# Fitting an antibody Fv to a Moraxellaceae antitermination protein

A tryptophan on one helix of this Moraxellaceae antitermination protein sits against two light-chain leucines of the starting antibody Fv. Around it lies a mixed surface of aromatic, aliphatic and charged side chains.

Target sequence: MGTDKRLHVLQVVNWKRFSAADWVIQYGVWLNTPTYGQAGAGGGDSSPLAVMIDKADTKKVRQATPIRPDLQINDIEARAVSKVLQEMLARIDLDESRCAWYLILRYEHEWTDKALSIMEQCTIPAARKKQKKALEYFKKRTGCL

Starting Fv: VH: QVQLQQSGADLVRPGASVKLSCTASGFRHKRQTMHWVKQRPEQGLEWIGRIEIVFGEIKYAPKFQDKATLTADTSSNTAYLQLSSLTSEDTAVYYCGRFGIDDSWGQGTTLTVSS VL: DIVMTQSQKLMSTSVGDRVSITCKASQIITNLFAWYQQKPGQSPKPLIYLISFRHTGVPDRFTGSGSGTDFTLTINNVQSDDLADYFCLQENPLPYTFGAGTKLELK

Structure prediction before any mutation:
Amino acid sequence: MGTDKRLHVLQVVNWKRFSAADWVIQYGVWLNTPTYGQAGAGGGDSSPLAVMIDKADTKKVRQATPIRPDLQINDIEARAVSKVLQEMLARIDLDESRCAWYLILRYEHEWTDKALSIMEQCTIPAARKKQKKALEYFKKRTGCL
Amino acid sequence: QVQLQQSGADLVRPGASVKLSCTASGFRHKRQTMHWVKQRPEQGLEWIGRIEIVFGEIKYAPKFQDKATLTADTSSNTAYLQLSSLTSEDTAVYYCGRFGIDDSWGQGTTLTVSS
Amino acid sequence: DIVMTQSQKLMSTSVGDRVSITCKASQIITNLFAWYQQKPGQSPKPLIYLISFRHTGVPDRFTGSGSGTDFTLTINNVQSDDLADYFCLQENPLPYTFGAGTKLELK
């Protein structure tokens, strides 16, 4: 059995290129950039949560049509972000594992702050605080800005 | 949205190995995780493991650590489940699937291990 | 490994009834919890993810609830099309583990 080379991926990334928020935003952009020859991802798709939000609000909740920044990370950097999120998710510490899930929903699946607040049965500002906490866990693991 | 097409039914002898395939189409994003599940009528559903197709990261259930080998071919968007040292306990329907928000299951592959 | 227990293996019901299918985890788990429906000869069909969110196309008579160790799938106004096996799944911690299932049949 050779050495697990995934640790080397984390070691070669310059985490000081971005803040935690920018790293997870860039990862979301990388994920949702179409693969060559593939139909693009349907950002803000008709997920069951999005349908539920629309029914609960007399003024339709805006489907996320994300305004994505330009992709600035490569495959190595994307793999490293994915590995950090998976390590956070795998923690027995339910607080960190739940925080990883917030980042996945927010940035991989492009959920709005409103959708997250409905899921948590909390206010939108409270949902933003939970996301900020999740970014602090990410920062602790990576040493990013 | 995501469609999963599995390889056809297979009949094999004890002690052999088999490689089952699952081809995905219609994905939403680059990262694709494929799960494998074993189903037997009296033992229900058992998670075998998962592979992230693009990065090749693999996790196994401890029960299947020495039985199953997961691989993938990113150019064809195909995941593979190899089962070794087959016994009658390996007779089952095997599903590939995606879990979570983009949940989708293949049609299943029936494997029969018989002397 | 987390054991997911569905204590009722078989439930008999009538069209129009309200039924509740329970699933109990052997320890506290996260909200990565799902329900599936399966009919003979078919693949599992996803119903509920994240405890309480319906997948696209699932009728709103299916509701999921619960937290910690105790989870419930409720079917209001049961239809004949709802007669199937129902499984729970927990997705964190690894390994993923399924409940043994509850068969819903007509009286």
């Amino acid at each position: 059995m050779g050495t697990d080379k995934r640790l080397h991926v984390l070691q070669v990334v310059n985490w000081k290129r971005f803040s935690a928020a920018d790293w997870v935003i860039q990862y979301g952009v990388w994920l949702n950039t179409p693969t060559y020859g593939q139909a693009g991802a349907g950002g803000g798709d008709s997920s069951p949560l999005a349908v539920m939000i629309d029914k609960a609000d007399t003024k339709k909740v805006r489907q996320a049509t994300p305004i994505r920044p330009d992709l600035q990370i490569n495959d190595i950097e994307a793999r490293a972000v994915s590995k950090v999120l998976q390590e956070m998710l795998a923690r027995i510490d339910l607080d960190e594992s739940r925080c990883a899930w917030y980042l996945i929903l927010r940035y991989e699946h492009e959920w709005t702050d409103k959708a997250l607040s409905i899921m948590e049965q909390c206010t939108i500002p409270a949902a933003r605080k939970k996301q900020k906490k999740a970014l602090e866990y990410f920062k602790k693991r990576t040493g990013c800005l | 949205q995501v469609q999963l097409q599995q390889s056809g039914a297979d009949l094999v002898r004890p002690g052999a190995s088999v490689k089952l395939s699952c081809t995905a189409s219609g994905f939403r994003h680059k990262r694709q995780t494929m799960h494998w599940v074993k189903q037997r009528p009296e033992q229900g559903l058992e998670w075998i493991g998962r592979i992230e197709i693009v990065f090749g990261e693999i996790k196994y259930a401890p029960k299947f650590q020495d039985k199953a080998t997961l691989t993938a071919d990113t150019s064809s968007n195909t995941a593979y489940l190899q089962l070794s040292s087959l016994t009658s306990e390996d007779t089952a329907v095997y599903y590939c699937g995606r879990f979570g928000i983009d949940d989708s299951w293949g049609q299943g592959t029936t494997l029969t291990v018989s002397s | 490994d987390i054991v997911m227990t569905q204590s009722q293996k078989l439930m008999s019901t009538s069209v129009g009834d309200r039924v509740s299918i329970t699933c109990k985890a052997s320890q506290i788990i996260t909200n990565l919890f799902a329900w599936y429906q399966q009919k003979p000869g078919q693949s599992p069909k996803p119903l509920i993810y994240l405890i309480s969110f319906r997948h696209t196309g699932v009728p709103d008579r299916f509701t999921g609830s619960g937290s910690g160790t105790d989870f419930t799938l409720t079917i209001n106004n049961v239809q004949s099309d709802d007669l199937a096996d129902y499984f729970c799944l927990q997705e964190n911690p690894l390994p993923y583990t399924f409940g043994a299932g509850t068969k819903l049949e007509l009286k």

None of these binders has been made or assayed, so structures and outcomes alike are predictions. H: and L: mark the binder's heavy and light chains, and unprefixed residues belong to the target. Numbering is sequential along each chain. Each round mutates the reference, meaning the best design so far.

## The heavy-chain loops around Trp30 and the light-chain rim

In round 1, under H:Arg28→Lys, H:Val54→Asn and L:Asn92→Phe, predicted affinity goes down. The original heavy-chain residues only graze the target, whereas L:Asn92 in CDR-L3 hydrogen-bonds to the Leu89 backbone. A phenylalanine side chain cannot make that bond, but the variant has no reliable pose to confirm this as the cause.

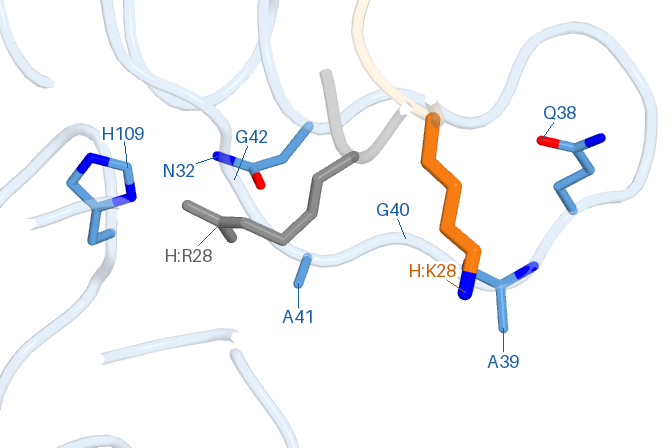
H:Arg28→Lys near Asn32, Gln38 and His109, with the old side chain gray, the new one orange and target residues blue. Here and below, any dashes link polar atoms that lie close in one sampled model; the text goes by what most predictions agree on, which may be fewer bonds.

Round 2 pairs H:Val54→Asp with H:Glu57→Asn in CDR-H2, and the predicted effect on binding is unfavorable. The valine brushes Trp30 and the glutamate has no steady partner. The variant cannot be placed confidently. Both polar replacements at H:54 accompany losses, so Trp30 may prefer a nonpolar neighbor.

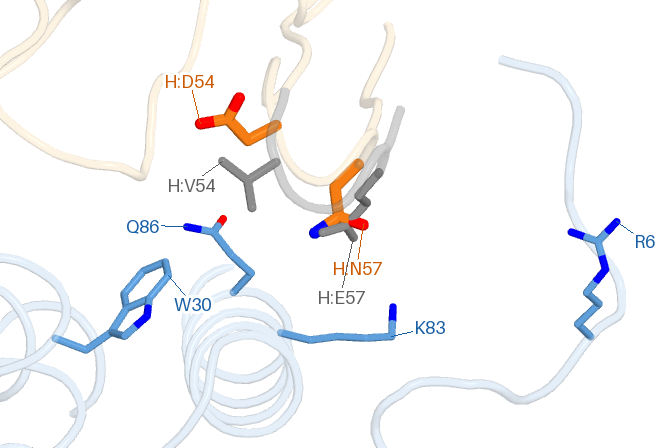
H:Val54→Asp and H:Glu57→Asn with Trp30, Lys83 and Gln86.

With H:Phe55→Trp, L:Leu32→Met and L:His55→Val in round 3, the modelled interface is likely as good as the reference's. The larger ring keeps Trp30 and Arg79 and adds Ala78 and Ser82. The methionine keeps Trp101 but loses Leu89, and L:55 stays out of contact. Gains and losses may cancel.

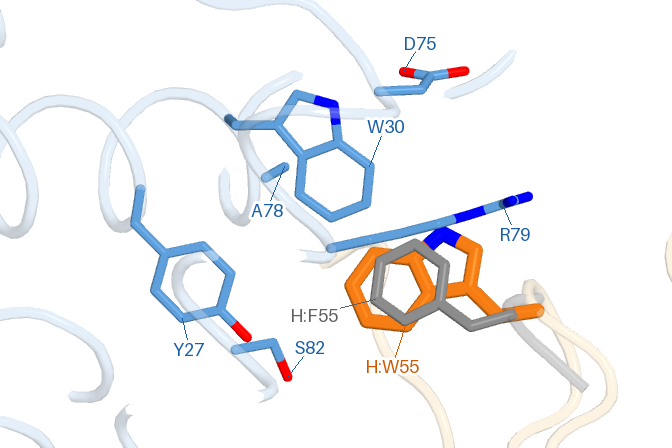
H:Phe55→Trp among Trp30, Ala78, Arg79 and Ser82.

Within CDR-H1, round 4's H:His29→Arg and H:Lys30→Arg leave predicted affinity about unchanged. H:Arg30 retains the backbone-to-backbone bond with Leu31 and adds hydrogen bonds and a salt bridge to Asp75. Perhaps offsetting this, H:Arg29 only skims Leu31 and Asn32, where the histidine packs.

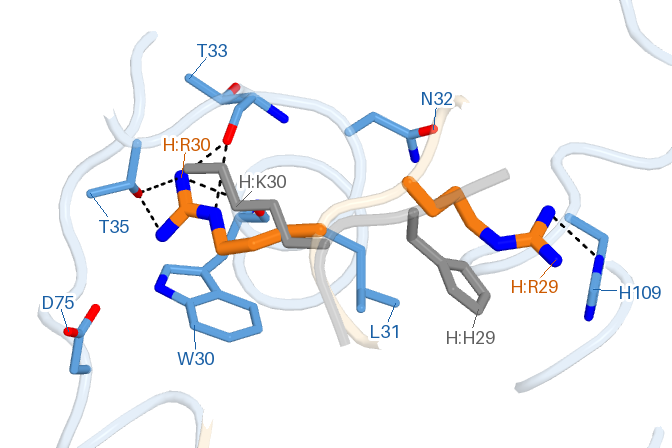
H:His29→Arg and H:Lys30→Arg near Leu31, Asn32 and Asp75, with the old binder laid onto the new pose.

With H:Arg28→Ser, H:Phe55→Trp and L:Phe53→Asn in place, round 5 is predicted to underperform the reference and yields no trustworthy pose. The same tryptophan is tolerated in round 3, so suspicion falls on losing L:Phe53's packing against Met119, or on the serine.

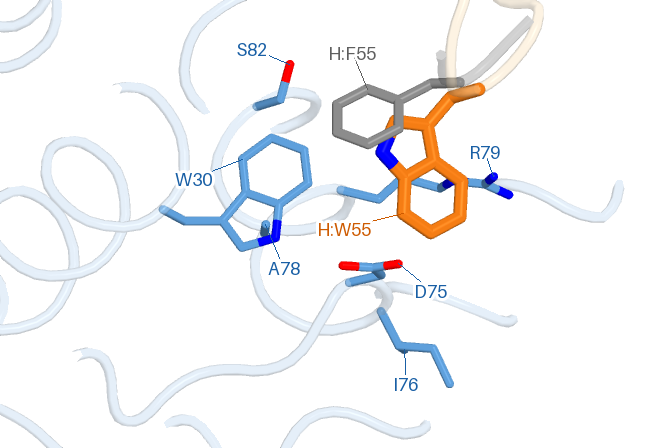
H:Phe55→Trp near Trp30 and Arg79, with the variant laid onto the earlier design's pose.

Looking at round 6's H:His29→Arg and L:Thr30→Val, the computed verdict is neutral. In a shifted pose, the arginine trades packing on Leu31 and Asn32 for a Glu108 salt bridge and a His109 hydrogen bond, apparently an even exchange. L:30 still only grazes Leu94 and Ser97.

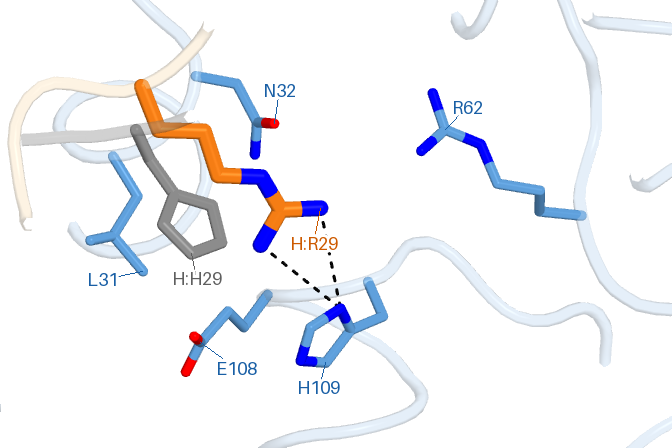
H:His29→Arg with Leu31, Asn32, Glu108 and His109.

## The edges near Met119 and Arg98

Under round 7's H:Ile58→Leu and L:Phe53→Tyr, predicted affinity holds steady. H:58 has no steady contact either way. The tyrosine in CDR-L2 still packs against Met119 and adds a hydrogen bond to its backbone, which may only repay the cost of taking a hydroxyl out of water.

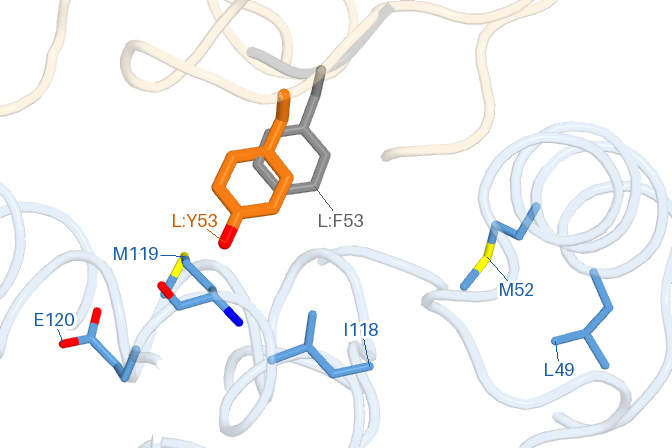
L:Phe53→Tyr beside Ile118, Met119 and Glu120.

Round 8 brings H:Arg28→Asn and L:Asn31→Tyr, with essentially no predicted effect on binding. H:28 remains peripheral. The tyrosine turns a glancing contact with Arg98 into packing and a hydrogen bond, while H:Ile101 loses Trp111. The starting design remains the reference.

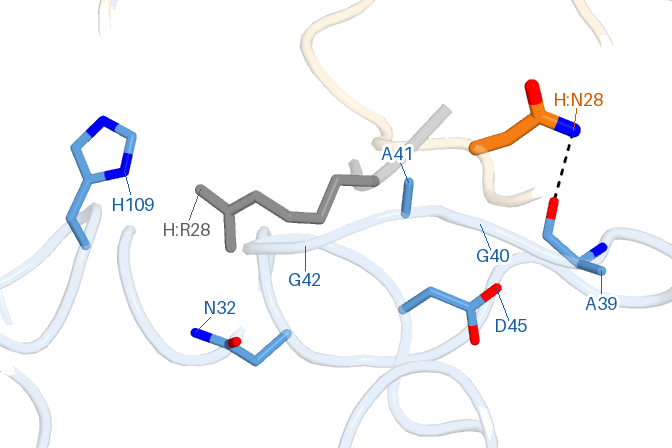
H:Arg28→Asn near Ala41, Gly42 and Asp45.

## The aromatic patches at Trp30, Trp101 and Trp111

For H:Arg31→Trp, H:Phe55→Gln and L:Tyr49→Thr in round 9, the modelled interface is likely worse than the reference's. These remove the charge that pairs with Glu108, the ring against Trp30 and Arg79, and the framework ring against Trp111. No dependable pose emerges, and any of these losses could be responsible.

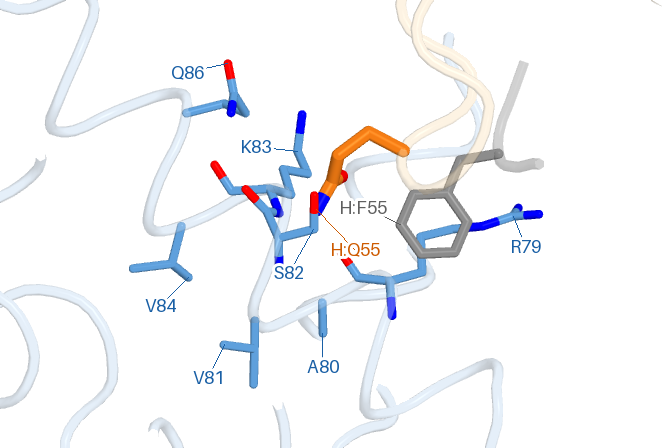
H:Phe55→Gln near Arg79, Ser82 and Lys83, with the variant laid onto the earlier design's pose.

Within the heavy chain, round 10's H:Phe55→Gly and H:Ile101→Val decrease predicted affinity. Glycine leaves no side chain for Trp30 and Arg79, and valine shortens the CDR-H3 residue lying against Leu105, His109 and Trp111. The pose is too uncertain to separate their effects.

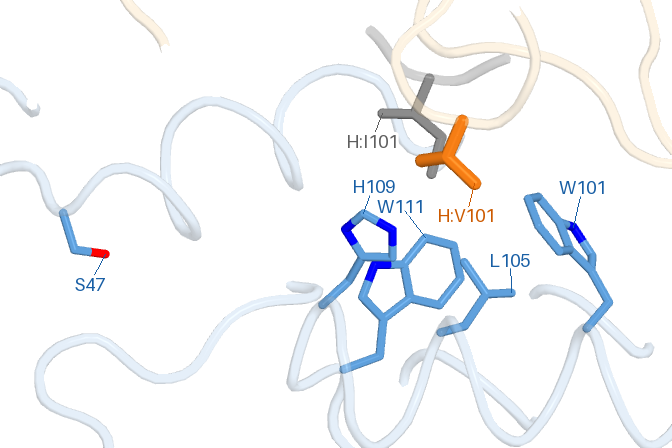
H:Ile101→Val with Leu105, His109 and Trp111.

With H:Arg28→Lys, H:Ile101→Val and L:Asn31→Leu in place, round 11 is predicted to outbind the reference, and replaces it. The pose shifts, and L:Leu31 packs against Arg98, which the asparagine only brushes. That is a plausible source of the gain, since H:Lys28 has no steady contact and H:Val101 keeps only His109. Valine's acceptance here also points to the glycine as round 10's problem.

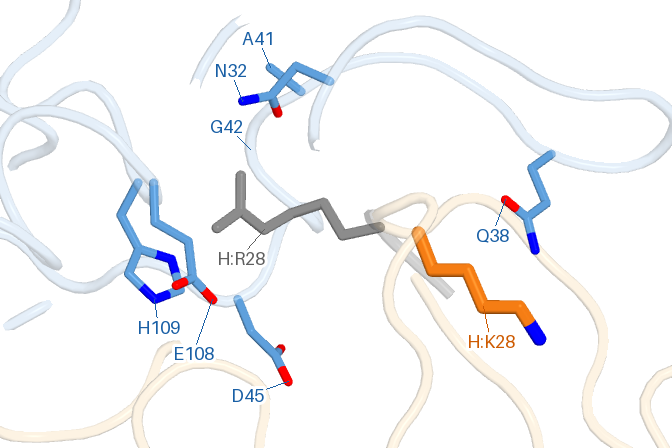
H:Arg28→Lys with Asn32, Asp45 and His109.

Looking at round 12's H:Gln32→Arg and L:Leu32→Asn, the computed verdict is favorable, and both carry forward. The arginine exchanges a faint Gln38 contact for a hydrogen bond to Thr35. The asparagine keeps the leucine's packing on Trp101 and adds a hydrogen bond, a reminder that indole has a polar NH. As the pose adjusts, L:Leu31 gains Trp101 and L:Tyr49 gains Trp111. Neither mutation can take sole credit.

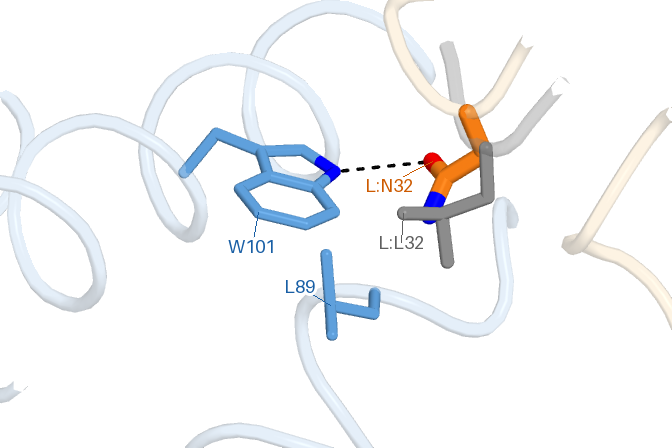
L:Leu32→Asn with Leu89 and Trp101.

Under round 13's H:Phe55→Ile and L:Gln27→Asp, predicted affinity drops. Isoleucine still packs on Arg79 but loses Trp30 and the backbone hydrogen bond to Arg79, while L:27 loses a faint Arg91 contact. The shifted pose also costs CDR-H1 hydrogen bonds to Tyr27 and Glu108. A branched side chain seems a poor substitute for a flat ring, though the aspartate may contribute.

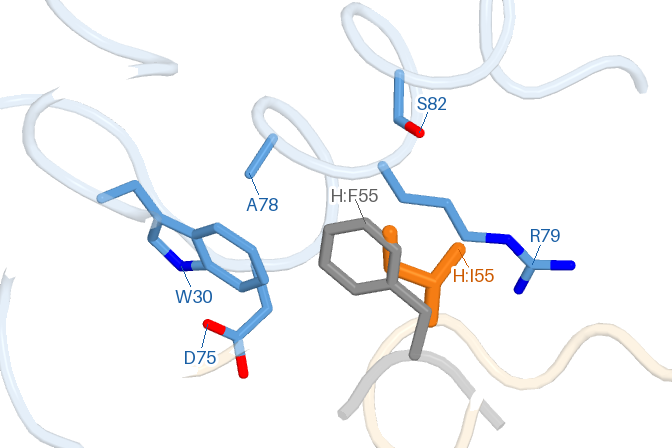
H:Phe55→Ile among Trp30, Arg79 and Ser82.

## CDR-L1 at Leu94 and CDR-H1 at Glu108

Round 14 combines L:Thr30→Asn with L:Phe53→Val, and the predicted effect is favorable, so both join the reference. The asparagine keeps the threonine's packing on Leu94, bonds to that residue's backbone, and both packs against and hydrogen-bonds to Arg98. Valine covers Trp111 and Met119, as the phenylalanine does. The amide, able to donate and accept hydrogen bonds, is the likelier contributor, although the pose also moves.

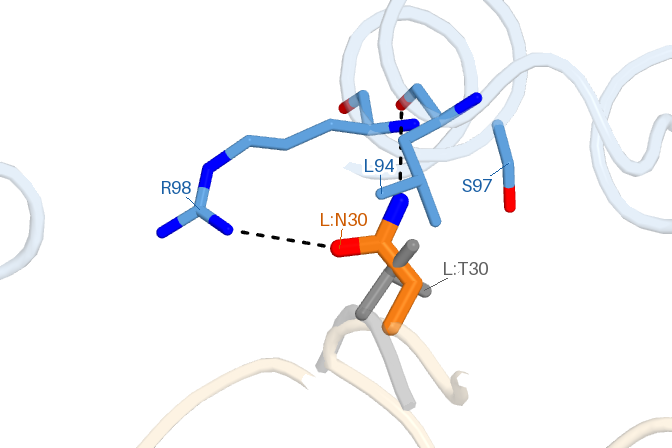
L:Thr30→Asn with Leu94, Ser97 and Arg98.

For round 15's H:His29→Arg, H:Lys30→Arg and H:Arg31→Leu, the modelled interface is likely on a par with the reference, which stays. Leucine gives up the Tyr27 hydrogen bond and Glu108 salt bridge, but H:Arg32 takes over both in a shifted pose. H:Arg29 also pairs with Glu108, and H:Arg30 keeps the backbone bond to Leu31. Glu108 seems to accept a positive partner from several positions.

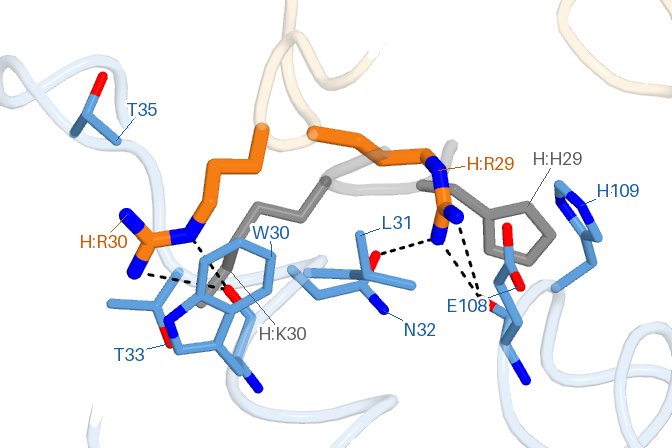
H:His29→Arg and H:Lys30→Arg near Trp30, Leu31, Asn32 and Glu108.

Within the heavy chain, round 16's H:His29→Gly and H:Gly100→Ser increase predicted affinity, and both are kept. Glycine gives up the histidine's packing and its hydrogen bonds to Asn32 and Glu108, while the serine merely grazes Trp101. The pose shifts and H:Lys30 gains a bond to the Thr33 backbone. These contacts do not readily explain the gain, though glycine may let the loop settle more comfortably.

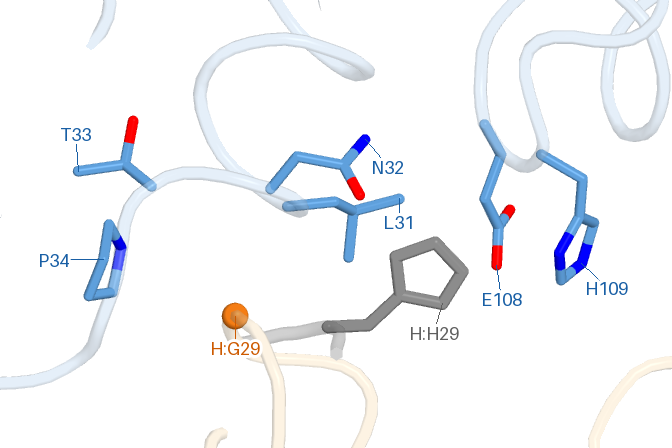
H:His29→Gly with Leu31, Asn32, Glu108 and His109.

## The whole interface

The round 16 design is the best overall, with far better predicted binding than the start. It carries the mutations from rounds 11, 12, 14 and 16.

Final Fv: VH: QVQLQQSGADLVRPGASVKLSCTASGFKGKRRTMHWVKQRPEQGLEWIGRIEIVFGEIKYAPKFQDKATLTADTSSNTAYLQLSSLTSEDTAVYYCGRFSVDDSWGQGTTLTVSS VL: DIVMTQSQKLMSTSVGDRVSITCKASQIINLNFAWYQQKPGQSPKPLIYLISVRHTGVPDRFTGSGSGTDFTLTINNVQSDDLADYFCLQENPLPYTFGAGTKLELK

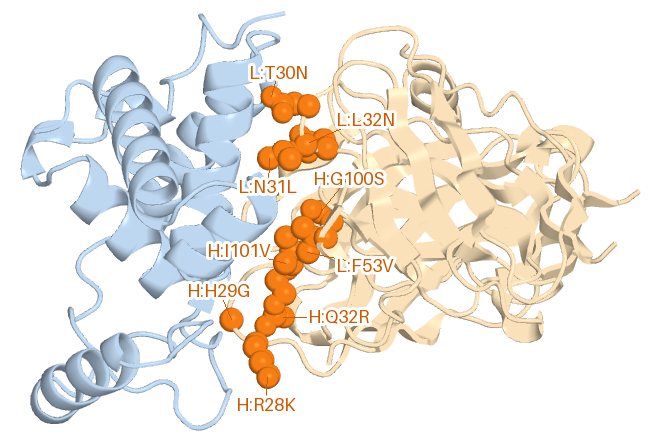
The final complex, with the target pale blue, the binder pale orange and side chains that differ from the start as orange spheres.

On the heavy chain, the predictions favor an aromatic ring at H:55 against Trp30 and Arg79, with nonpolar H:Val54 beside it. They favor lysine or arginine at H:30, its backbone bonded to Leu31, and a positive charge near Glu108, here H:Arg31. In the final model, H:Val101 rests on His109, and H:Glu57, initially unpaired, forms salt bridges with Arg79 and Lys83.

On the light chain, they favor asparagines at L:30 and L:32 flanking a leucine, combining hydrogen bonds and packing along Leu94, Arg98 and Trp101. L:Tyr49, L:Leu50 and a hydrophobic residue at L:53 cover Leu105, Trp111 and Met119, while L:Asn92 holds the Leu89 backbone.

The predictions argue against a nonaromatic H:55, a polar H:54, small polar residues at L:49 or L:53, and phenylalanine at L:92, although each appears only alongside other mutations. Larger rings and extra arginines at H:29 and H:30 make new contacts without a predicted gain, so added bulk alone is not favored.